The target is TusB, a sulfurtransferase complex subunit from Idiomarina: MNTLHWVRDNSLSAWLEMHSHLLGQDDAFLVSEQALKTLPDSSPVAQTIYARKSDIESSKATEPSYLVVKSDAEWVELVLSFQQQMTW

The starting binder is an antibody Fv: VH: QITLKESGPTLVKPTQTLTLTCSFSGFSLDEFLIGVGWIRQPPGKALEWLALIFRHGNGHHTTSLKTRLTISKDTSKNQVVLTMTNMDPVDTATYYCARAVVHSSNLAISFDIWGQGTTVTVSS VL: ELVLTQPPSVSAAPGQKVTISCSGSSSNIGLGYVSWYQQLPGTAPKLLIYDNNKRPSGIPDRFSGSKSGTSATLGITGLQTGDEADYYCGTHDIFQFERVFGGGTELTVL

Co-folded model of the target and the binder:
Amino acid sequence: MNTLHWVRDNSLSAWLEMHSHLLGQDDAFLVSEQALKTLPDSSPVAQTIYARKSDIESSKATEPSYLVVKSDAEWVELVLSFQQQMTW
Amino acid sequence: QITLKESGPTLVKPTQTLTLTCSFSGFSLDEFLIGVGWIRQPPGKALEWLALIFRHGNGHHTTSLKTRLTISKDTSKNQVVLTMTNMDPVDTATYYCARAVVHSSNLAISFDIWGQGTTVTVSS
Amino acid sequence: ELVLTQPPSVSAAPGQKVTISCSGSSSNIGLGYVSWYQQLPGTAPKLLIYDNNKRPSGIPDRFSGSKSGTSATLGITGLQTGDEADYYCGTHDIFQFERVFGGGTELTVL
Repeated sequence: MNTLHWVRDNSLSAWLEMHSHLLGQDDAFLVSEQALKTLPDSSPVAQTIYARKSDIESSKATEPSYLVVKSDAEWVELVLSFQQQMTW
Repeated sequence: QITLKESGPTLVKPTQTLTLTCSFSGFSLDEFLIGVGWIRQPPGKALEWLALIFRHGNGHHTTSLKTRLTISKDTSKNQVVLTMTNMDPVDTATYYCARAVVHSSNLAISFDIWGQGTTVTVSS
Repeated sequence: ELVLTQPPSVSAAPGQKVTISCSGSSSNIGLGYVSWYQQLPGTAPKLLIYDNNKRPSGIPDRFSGSKSGTSATLGITGLQTGDEADYYCGTHDIFQFERVFGGGTELTVL
């Protein structure tokens, strides 16, 4: 079962310290708000890290090269493509 | 013209597995933001959502019945199949399949075209 | 199991206006989007309203929808005897991939 972890209020680093035991090999991340604003320069995980283009634009966050950006329509498709979604 | 039709057994014994097929025409599950859902309605009671499937083929199920439900598709046949295990008399209902459409970017989904429904009775 | 709260029945005379309420919570109606369905006796439901206030093609403008806070409202003006039906609101929980319907409202046109 693959899970999309939507991380918002905490940095991705903080999420990993608290919850890395929940991370499956086929999982992925969607980051927004604080998690998006605090992304490190290099990826802290092997899993794909996604962001919604409108969230990047509204927060004026920098886009590390590992970040996979989705339009609003692509974002809906992304969420629907996972068997499980967890919001943090 | 978009149509959906439910088929399957109308009488099922307790503990048996129910398998329902939704056959549809006028759209494809390869289409962007288009899916098929299953909704049931016990006699004289409210609508209850059961499951959804979109083009990626991942099933999404109501939490209370998640362990009993499986939804799958056959895109080449324009069919969606719902399987529900361990049937009980309380599962007696009319079962509908419906086209699901995403109308907004926050996962707002509506069921815009419905099949006629098939009534399933669970009794010994 | 958890459904949105609707009045069990409403009635009004032909030509009048009726409103049907749907009460939920911040995680569903508050942050989400509401749809409304009409179910004529012995038939499948039919979509009347999506995205809180939008009508699909073929739905007359005497059907309207609105949302305020954690409540949604379906309005029907110019009531006709053919409007006698059960009406359901539907929405989703924004934090879970869960779809929820209201308990339904029986409309009688007297």

The site centres on a TusB helix running from Asp72 to Ser81, along with the stretch from Phe82 to Thr87 and nearby Trp6, Arg8 and Arg52. Antibody residues carry a VH or VL label and are numbered sequentially along each chain; unlabelled residues belong to the target. Every structure and change in binding described here is computed, not measured. Each variant is built on, and compared with, the best design so far, called the incumbent.

Does the VH S105Y/VL L31E variant hold onto the target as well as the starting design?

Prediction: Yes, and even better, so it becomes the incumbent. VL Leu31 has no stable contact, whereas glutamate forms a salt bridge with Arg8, and the VL Ile94 backbone gains a hydrogen bond to Thr87. VH Tyr105 keeps serine's backbone hydrogen bond to Arg52 but loses its packing against Asp72. The new charge pair plausibly helps, though neither substitution is tested alone.

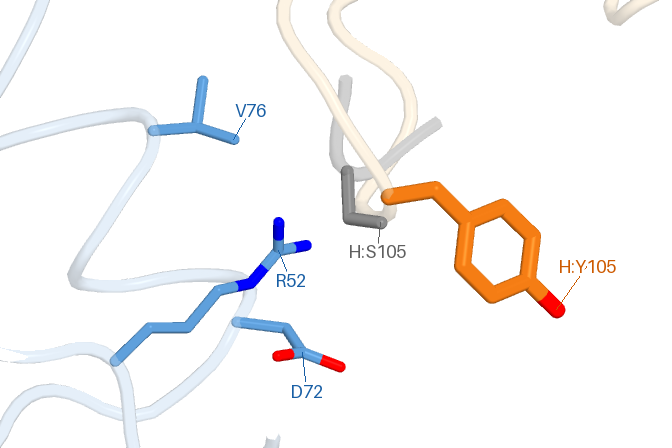
VH S105Y beside Arg52, Asp72 and Val76, with the old side chain gray, the new one orange and target residues blue. Each close-up shows one of several predicted models, with close polar atoms joined by dashes; only those that persist from model to model count as bonds in the text.

Does VH F32P/H60R/S104N/A108S strengthen the binder's hold?

Prediction: No, binding stays roughly where it was. Arginine trades VH His60's contacts with Leu80 for hydrogen bonds to the Val79 and Phe82 backbones. Proline gives up most of VH Phe32's packing on Ala73 and Glu77, while the other two positions contribute little contact before or after. Gains and losses may cancel.

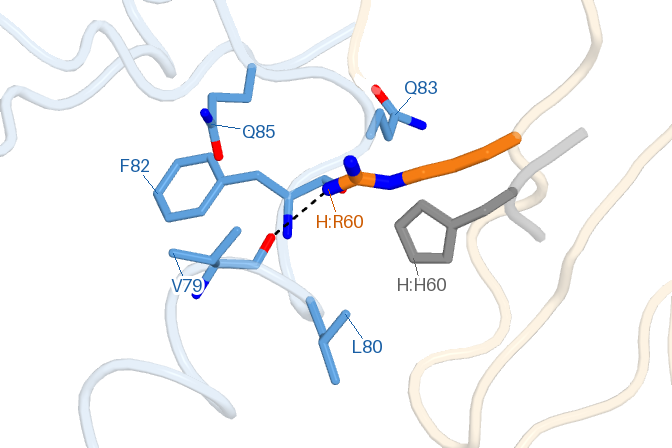
VH H60R with Val79, Leu80 and Phe82.

Does VH F32P/H60Y/Y105F with VL R99W leave binding unchanged?

Prediction: Yes, essentially unchanged. VH Tyr60 keeps the hydrogen bond to the Leu80 backbone and adds others to Gln85 and the Phe82 backbone. VH Phe105 exchanges the Arg52 bond for packing on Asp72, VH Pro32 loses Ala73, and VL Trp99 makes no lasting contact. Extra hydrogen bonds need not add up to a better design.

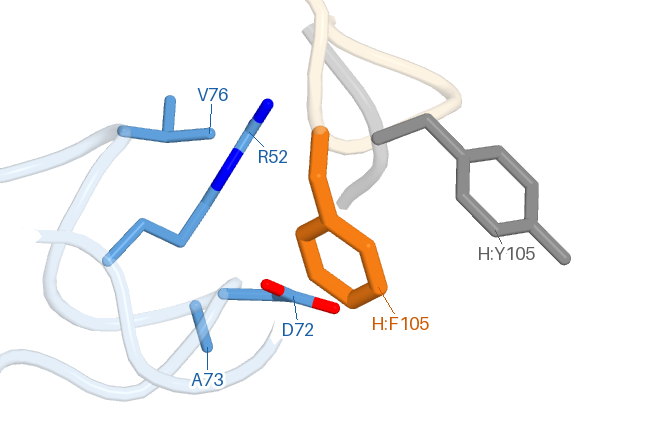
VH Y105F with Arg52, Asp72, Ala73 and Val76.

Should we expect VH F32P/VL Q96R to boost binding?

Prediction: No, expect no real change. The VH Phe32 ring rests on Ala73 and Glu77, while the smaller proline only grazes Glu77. VH His56 picks up Leu80, perhaps compensating, and VL position 96 has no regular partner either way.

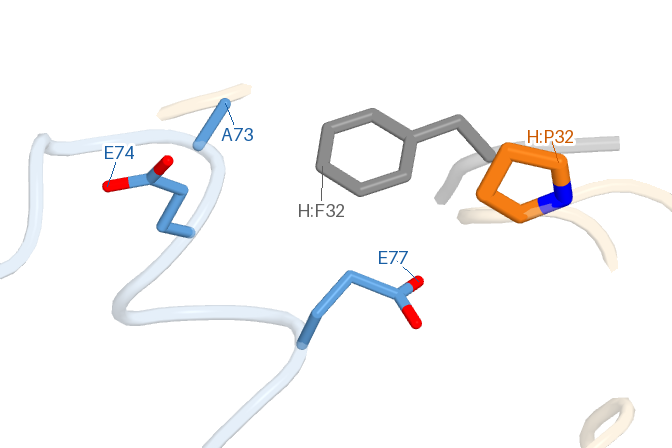
VH F32P with Ala73, Glu74 and Glu77.

How does VH N58L/S104V with VL F95Q/F97Y alter recognition of the target?

Prediction: Recognition worsens sharply. In the incumbent, VH Asn58 hydrogen-bonds to the Ser81 backbone and lies against Gln83, VH Ser104 brushes Val76, and VL Phe95 and VL Phe97 cover Thr87 and Gln85 respectively. Leucine's side chain cannot hydrogen-bond and glutamine lacks a ring, but the variant has no reliable pose to confirm either explanation.

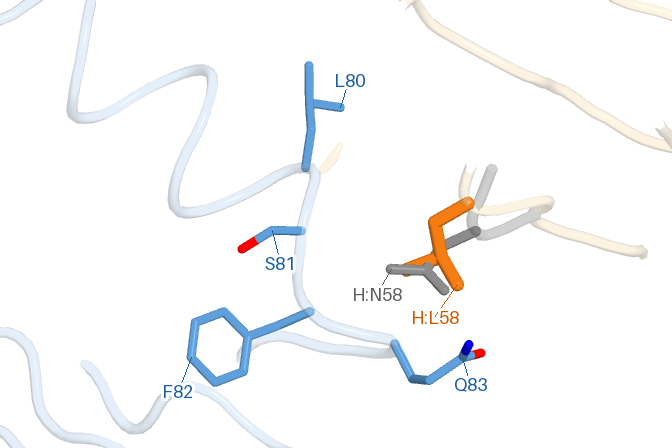
VH N58L with Leu80, Ser81, Phe82 and Gln83.

Does the VH H60F/L107Y variant still hold on as well as the incumbent?

Prediction: No, it holds on less well. Its placement is uncertain, so the old contacts are the only guide. Phenylalanine lacks the polar atoms that let VH His60 bond to the Leu80 backbone, and tyrosine may be too bulky where VH Leu107 meets the hydrophobic Trp75 and Val79.

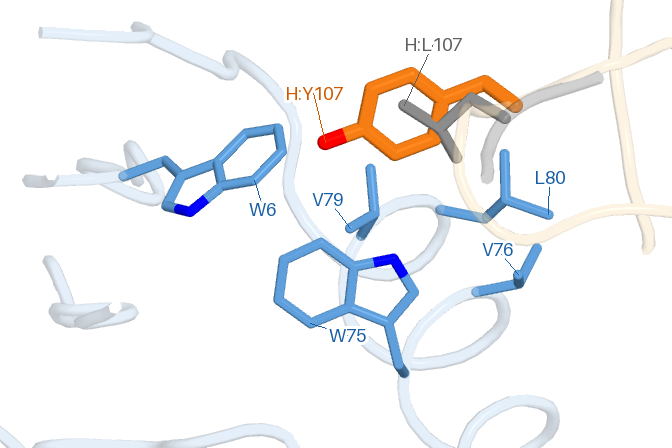
VH L107Y with Trp6, Trp75, Val76, Val79 and Leu80.

Does VH L33F/Y105F tighten the grip on TusB?

Prediction: No, binding stays about level. VH Phe33 adds Ala73 to leucine's contact with Val76, but neighbouring VH Phe32 loses Ala73. VH Phe105 keeps the backbone bond to Arg52 and spreads over Asp72, Ala73 and Val76. The helix seems to accept both rings without rewarding them.

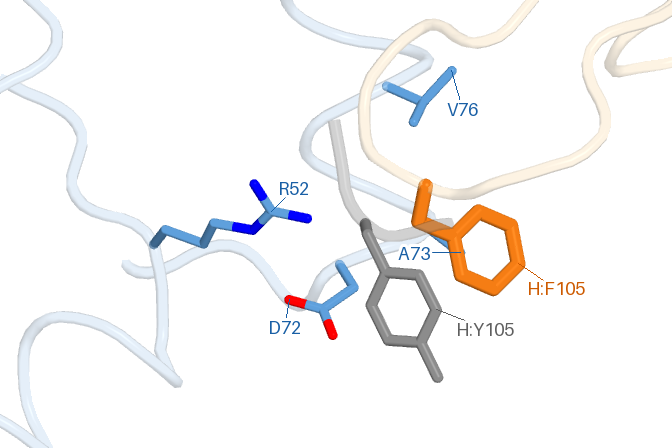
VH Y105F beside Arg52, Asp72, Ala73 and Val76.

Does VH H56N/Y105S with VL E31D/F95S leave binding as it is?

Prediction: No, binding goes down a long way. All four side chains shrink. VH Asn56 may fall short of histidine's hydrogen bond to Glu77, VL Asp31 may miss Arg8 despite keeping its charge, and VL Ser95 has no ring to lay on Thr87. VH position 105, bonded to Arg52, returns to its original serine. With no dependable pose, the cause stays open.

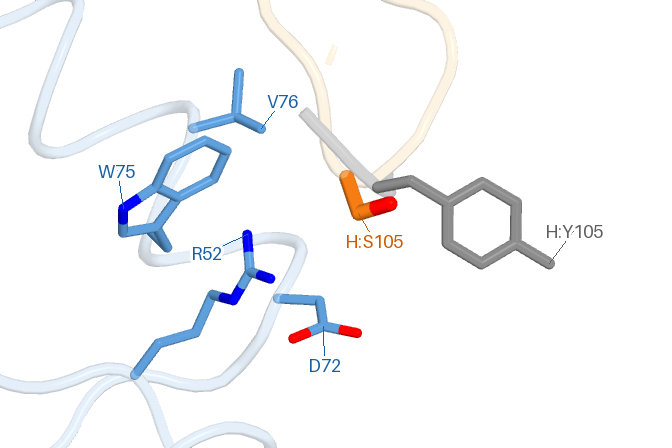
VH Y105S with Arg52, Asp72, Trp75 and Val76.

Should we expect a boost from VH F32P/S104N with VL Q96R/R99W?

Prediction: Yes, a boost is likely, and all four substitutions join the incumbent. The contacts do not explain why. VH Pro32 retains only a trace of phenylalanine's contact with Glu77, and the other three new residues have no stable partner. VH His56 gains Leu80 while VH Val102 loses Val76, but both shifts also occur in an earlier variant that brings no gain.

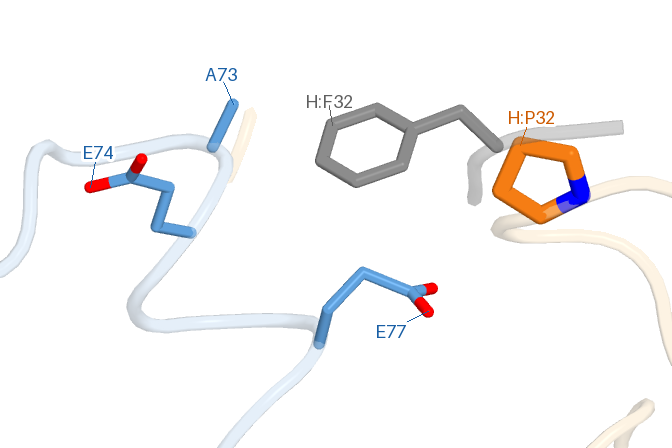
VH F32P beside Ala73, Glu74 and Glu77.

How does VH L107V/VL F97S change the way the binder recognises TusB?

Prediction: Recognition becomes much worse. The incumbent sets VH Leu107 against Trp75, and VL Phe97 against Val79 and Gln85. Shorter valine and small, polar serine probably leave this largely hydrophobic patch poorly covered, although the variant cannot be placed with confidence.

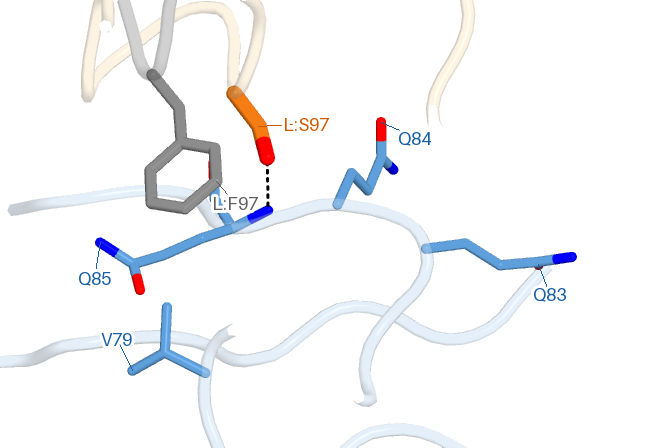
VL F97S with Val79, Gln83, Gln84 and Gln85.

Does the VH L33A/H56K/N58H/Y105Q variant hold onto the target as well as before?

Prediction: No, it holds on far less well. No clear pose emerges, but much of the helix interface is at stake. Alanine trims the side chain covering Val76, and glutamine replaces a ring that now lies on Asp72 and Ala73. VH Lys56 and VH His58 remain polar, yet may have the wrong shapes to keep the hydrogen bonds to Glu77 and Ser81.

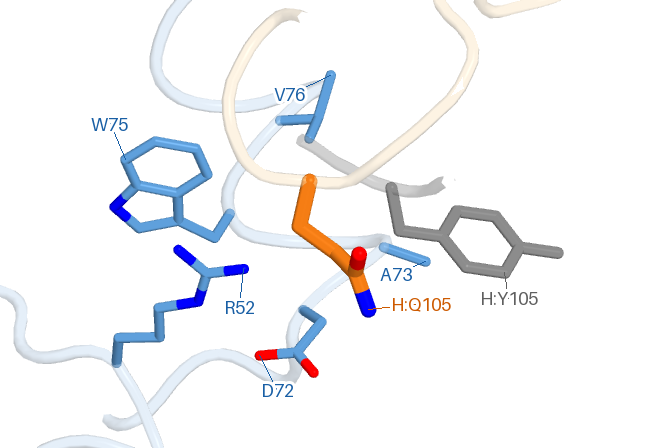
VH Y105Q, overlaid on the earlier design's pose, with Arg52, Asp72 and Ala73.

Does VH H56L/N58F strengthen binding?

Prediction: No, binding gets much weaker. VH His56 hydrogen-bonds to Glu77 and VH Asn58 to the Ser81 backbone, and neither hydrophobic replacement has a side chain that can do so. The new geometry is unresolved, but the result suggests this loop needs well-placed polar groups.

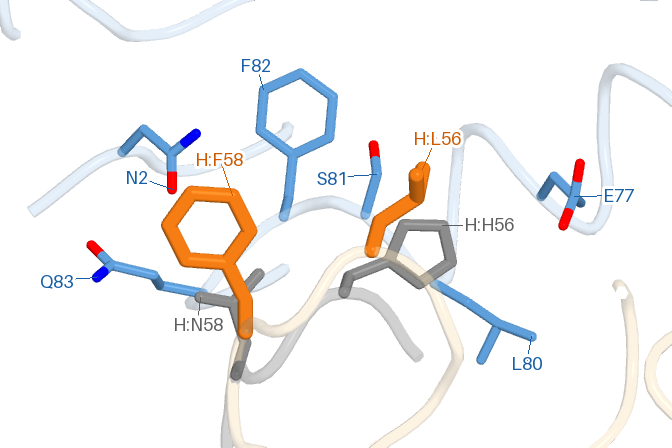
VH H56L/N58F with Glu77, Leu80, Ser81 and Gln83.

Does VH L33T/VL F95V leave binding unchanged?

Prediction: No, binding goes down. VH Thr33 hardly reaches Val76 and loses leucine's backbone bond to Glu77, while VL Val95 only skims Thr87, where phenylalanine packs. VH His56 also lets go of Glu77 and Leu80, although VH Pro32 and VH His60 gain contacts there. The shorter side chains seem to seat the antibody less well.

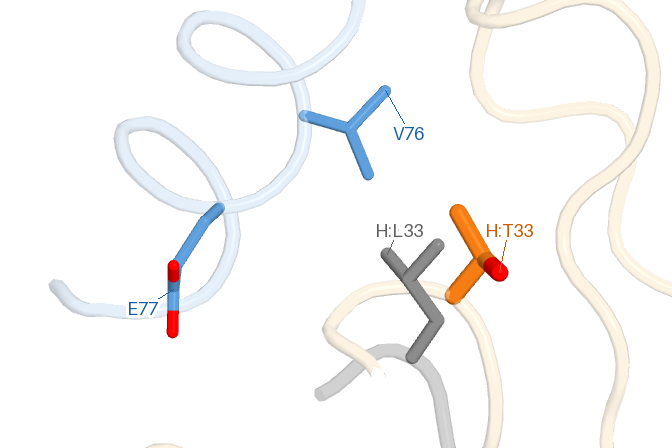
VH L33T with Val76 and Glu77.

Should we expect VH L33Y/F54Y/Y105I with VL F97L to improve binding?

Prediction: No, expect a steep decline. The tyrosines bring hydroxyls to positions that cover hydrophobic Val76 and Leu80. VH Ile105 removes the ring over Asp72 and Ala73, and VL Leu97 the ring over Val79 and Gln85. Any of these could hurt, and the pose is too uncertain to say which.

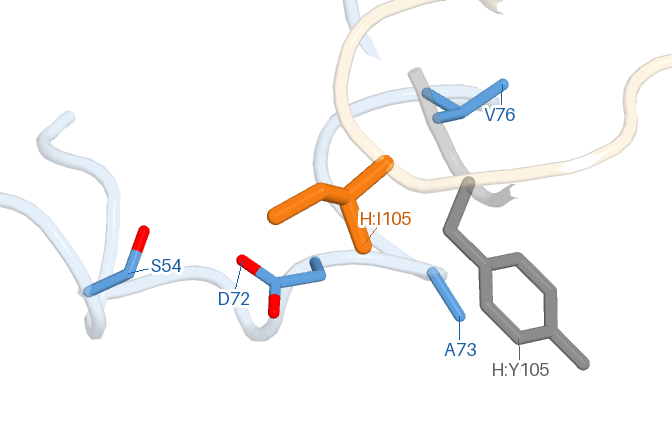
VH Y105I with target Ser54, Asp72, Ala73 and Val76.

How does VH E31T/VL H92L affect recognition?

Prediction: Recognition improves, making this the new incumbent. Neither position touches the target consistently before or after, so contacts offer no explanation. Removing a negative charge from a loop that faces an acidic helix might help, but that is conjecture, and the two substitutions are not separated.

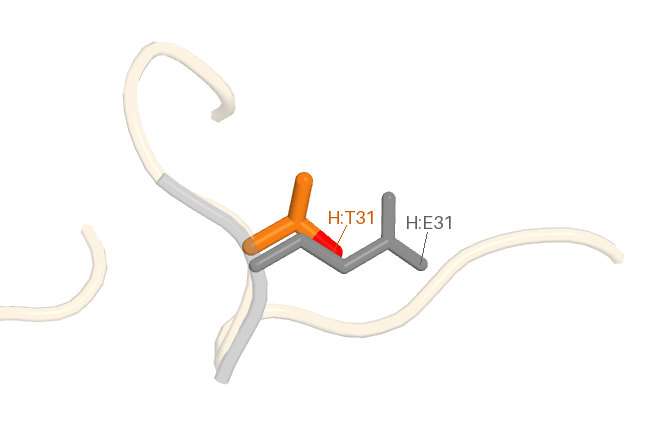
VH E31T, with no target residue near enough to draw.

Does VH L33N/N58L/H60W with VL I94N still hold on as well as the incumbent?

Prediction: No, its hold is far weaker. VH Asn33 puts a polar group where leucine covers Val76, and VH Leu58 presumably forfeits the Ser81 bond. Tryptophan may crowd the spot where VH His60 now brushes Phe82, Gln83 and Gln85. Without a trustworthy pose, the fate of VL Ile94's backbone bond to Thr87 is unknown.

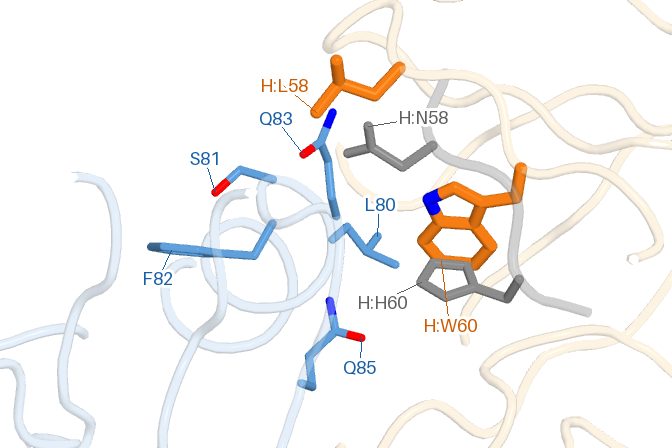
VH N58L/H60W with Ser81, Phe82, Gln83 and Gln85.

Does VH L33F/VL I94L strengthen the hold on the target?

Prediction: No, binding stays roughly the same, and the incumbent stands. VH Phe33 extends its packing from Val76 to Ala73 and Glu77 but lacks leucine's backbone bond to Glu77. VL Leu94 preserves the backbone bond to Thr87, while VL Phe95 slips off that residue. The changes may offset one another.

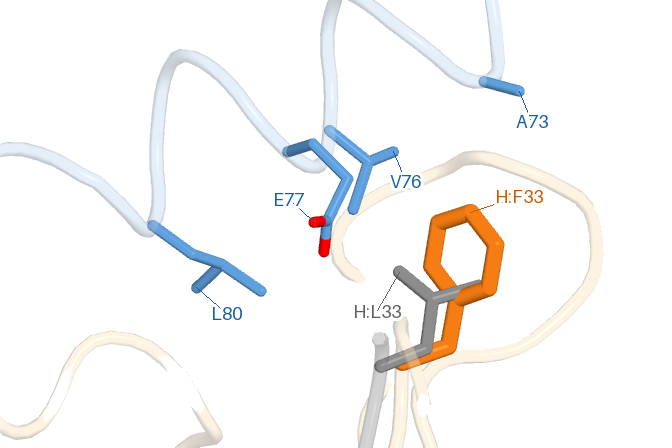
VH L33F with Ala73, Val76, Glu77 and Leu80.

The best design overall carries VH E31T/F32P/S104N/S105Y and VL L31E/H92L/Q96R/R99W. It is predicted to bind far better than the start, with moderate confidence in its modelled interface.

Its sequence is: VH: QITLKESGPTLVKPTQTLTLTCSFSGFSLDTPLIGVGWIRQPPGKALEWLALIFRHGNGHHTTSLKTRLTISKDTSKNQVVLTMTNMDPVDTATYYCARAVVHNYNLAISFDIWGQGTTVTVSS VL: ELVLTQPPSVSAAPGQKVTISCSGSSSNIGEGYVSWYQQLPGTAPKLLIYDNNKRPSGIPDRFSGSKSGTSATLGITGLQTGDEADYYCGTLDIFRFEWVFGGGTELTVL

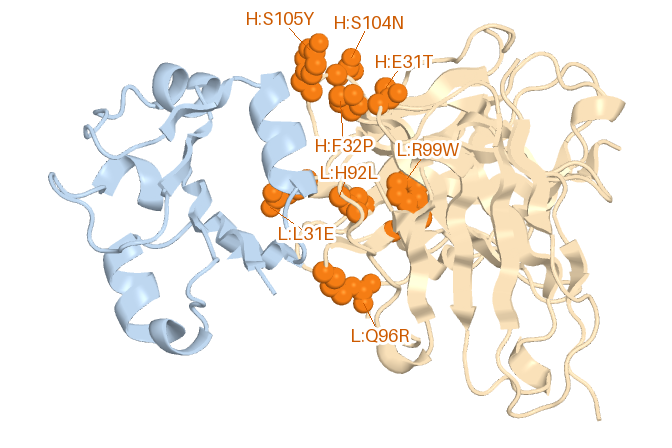
The final complex, with TusB pale blue, the antibody pale orange and side chains that differ from the start as orange spheres.

So what does TusB want from a binder? Along the helix, the predictions favor hydrophobic cover: VH Leu33 on Val76, VH Phe54 on Leu80, VH Leu107 on Trp75 and Val79, and VL Phe97 on Val79 and Gln85. VH Tyr105 lies over Asp72 and Ala73, and farther along the site VL Phe95 rests on Thr87. Phenylalanine appears acceptable at VH positions 33 and 105.

Around that patch, they favor matched polar partners. VH Arg55 and VH His56 engage Glu77, VH Asn58 bonds to the Ser81 backbone, and VL Glu31 pairs with Arg8. VH Asn106 and the VH Tyr105 backbone hold Arg52, while the VL Ile94 backbone holds Thr87.

The predictions argue against shrinking the hydrophobic anchors, making them polar, or replacing VH His56 or VH Asn58. At VH position 60, arginine and tyrosine appear tolerated, while phenylalanine and tryptophan occur only in losing variants. Positions outside the contact surface are worth exploring too. Because every variant combines substitutions, each of these single-position preferences remains an inference.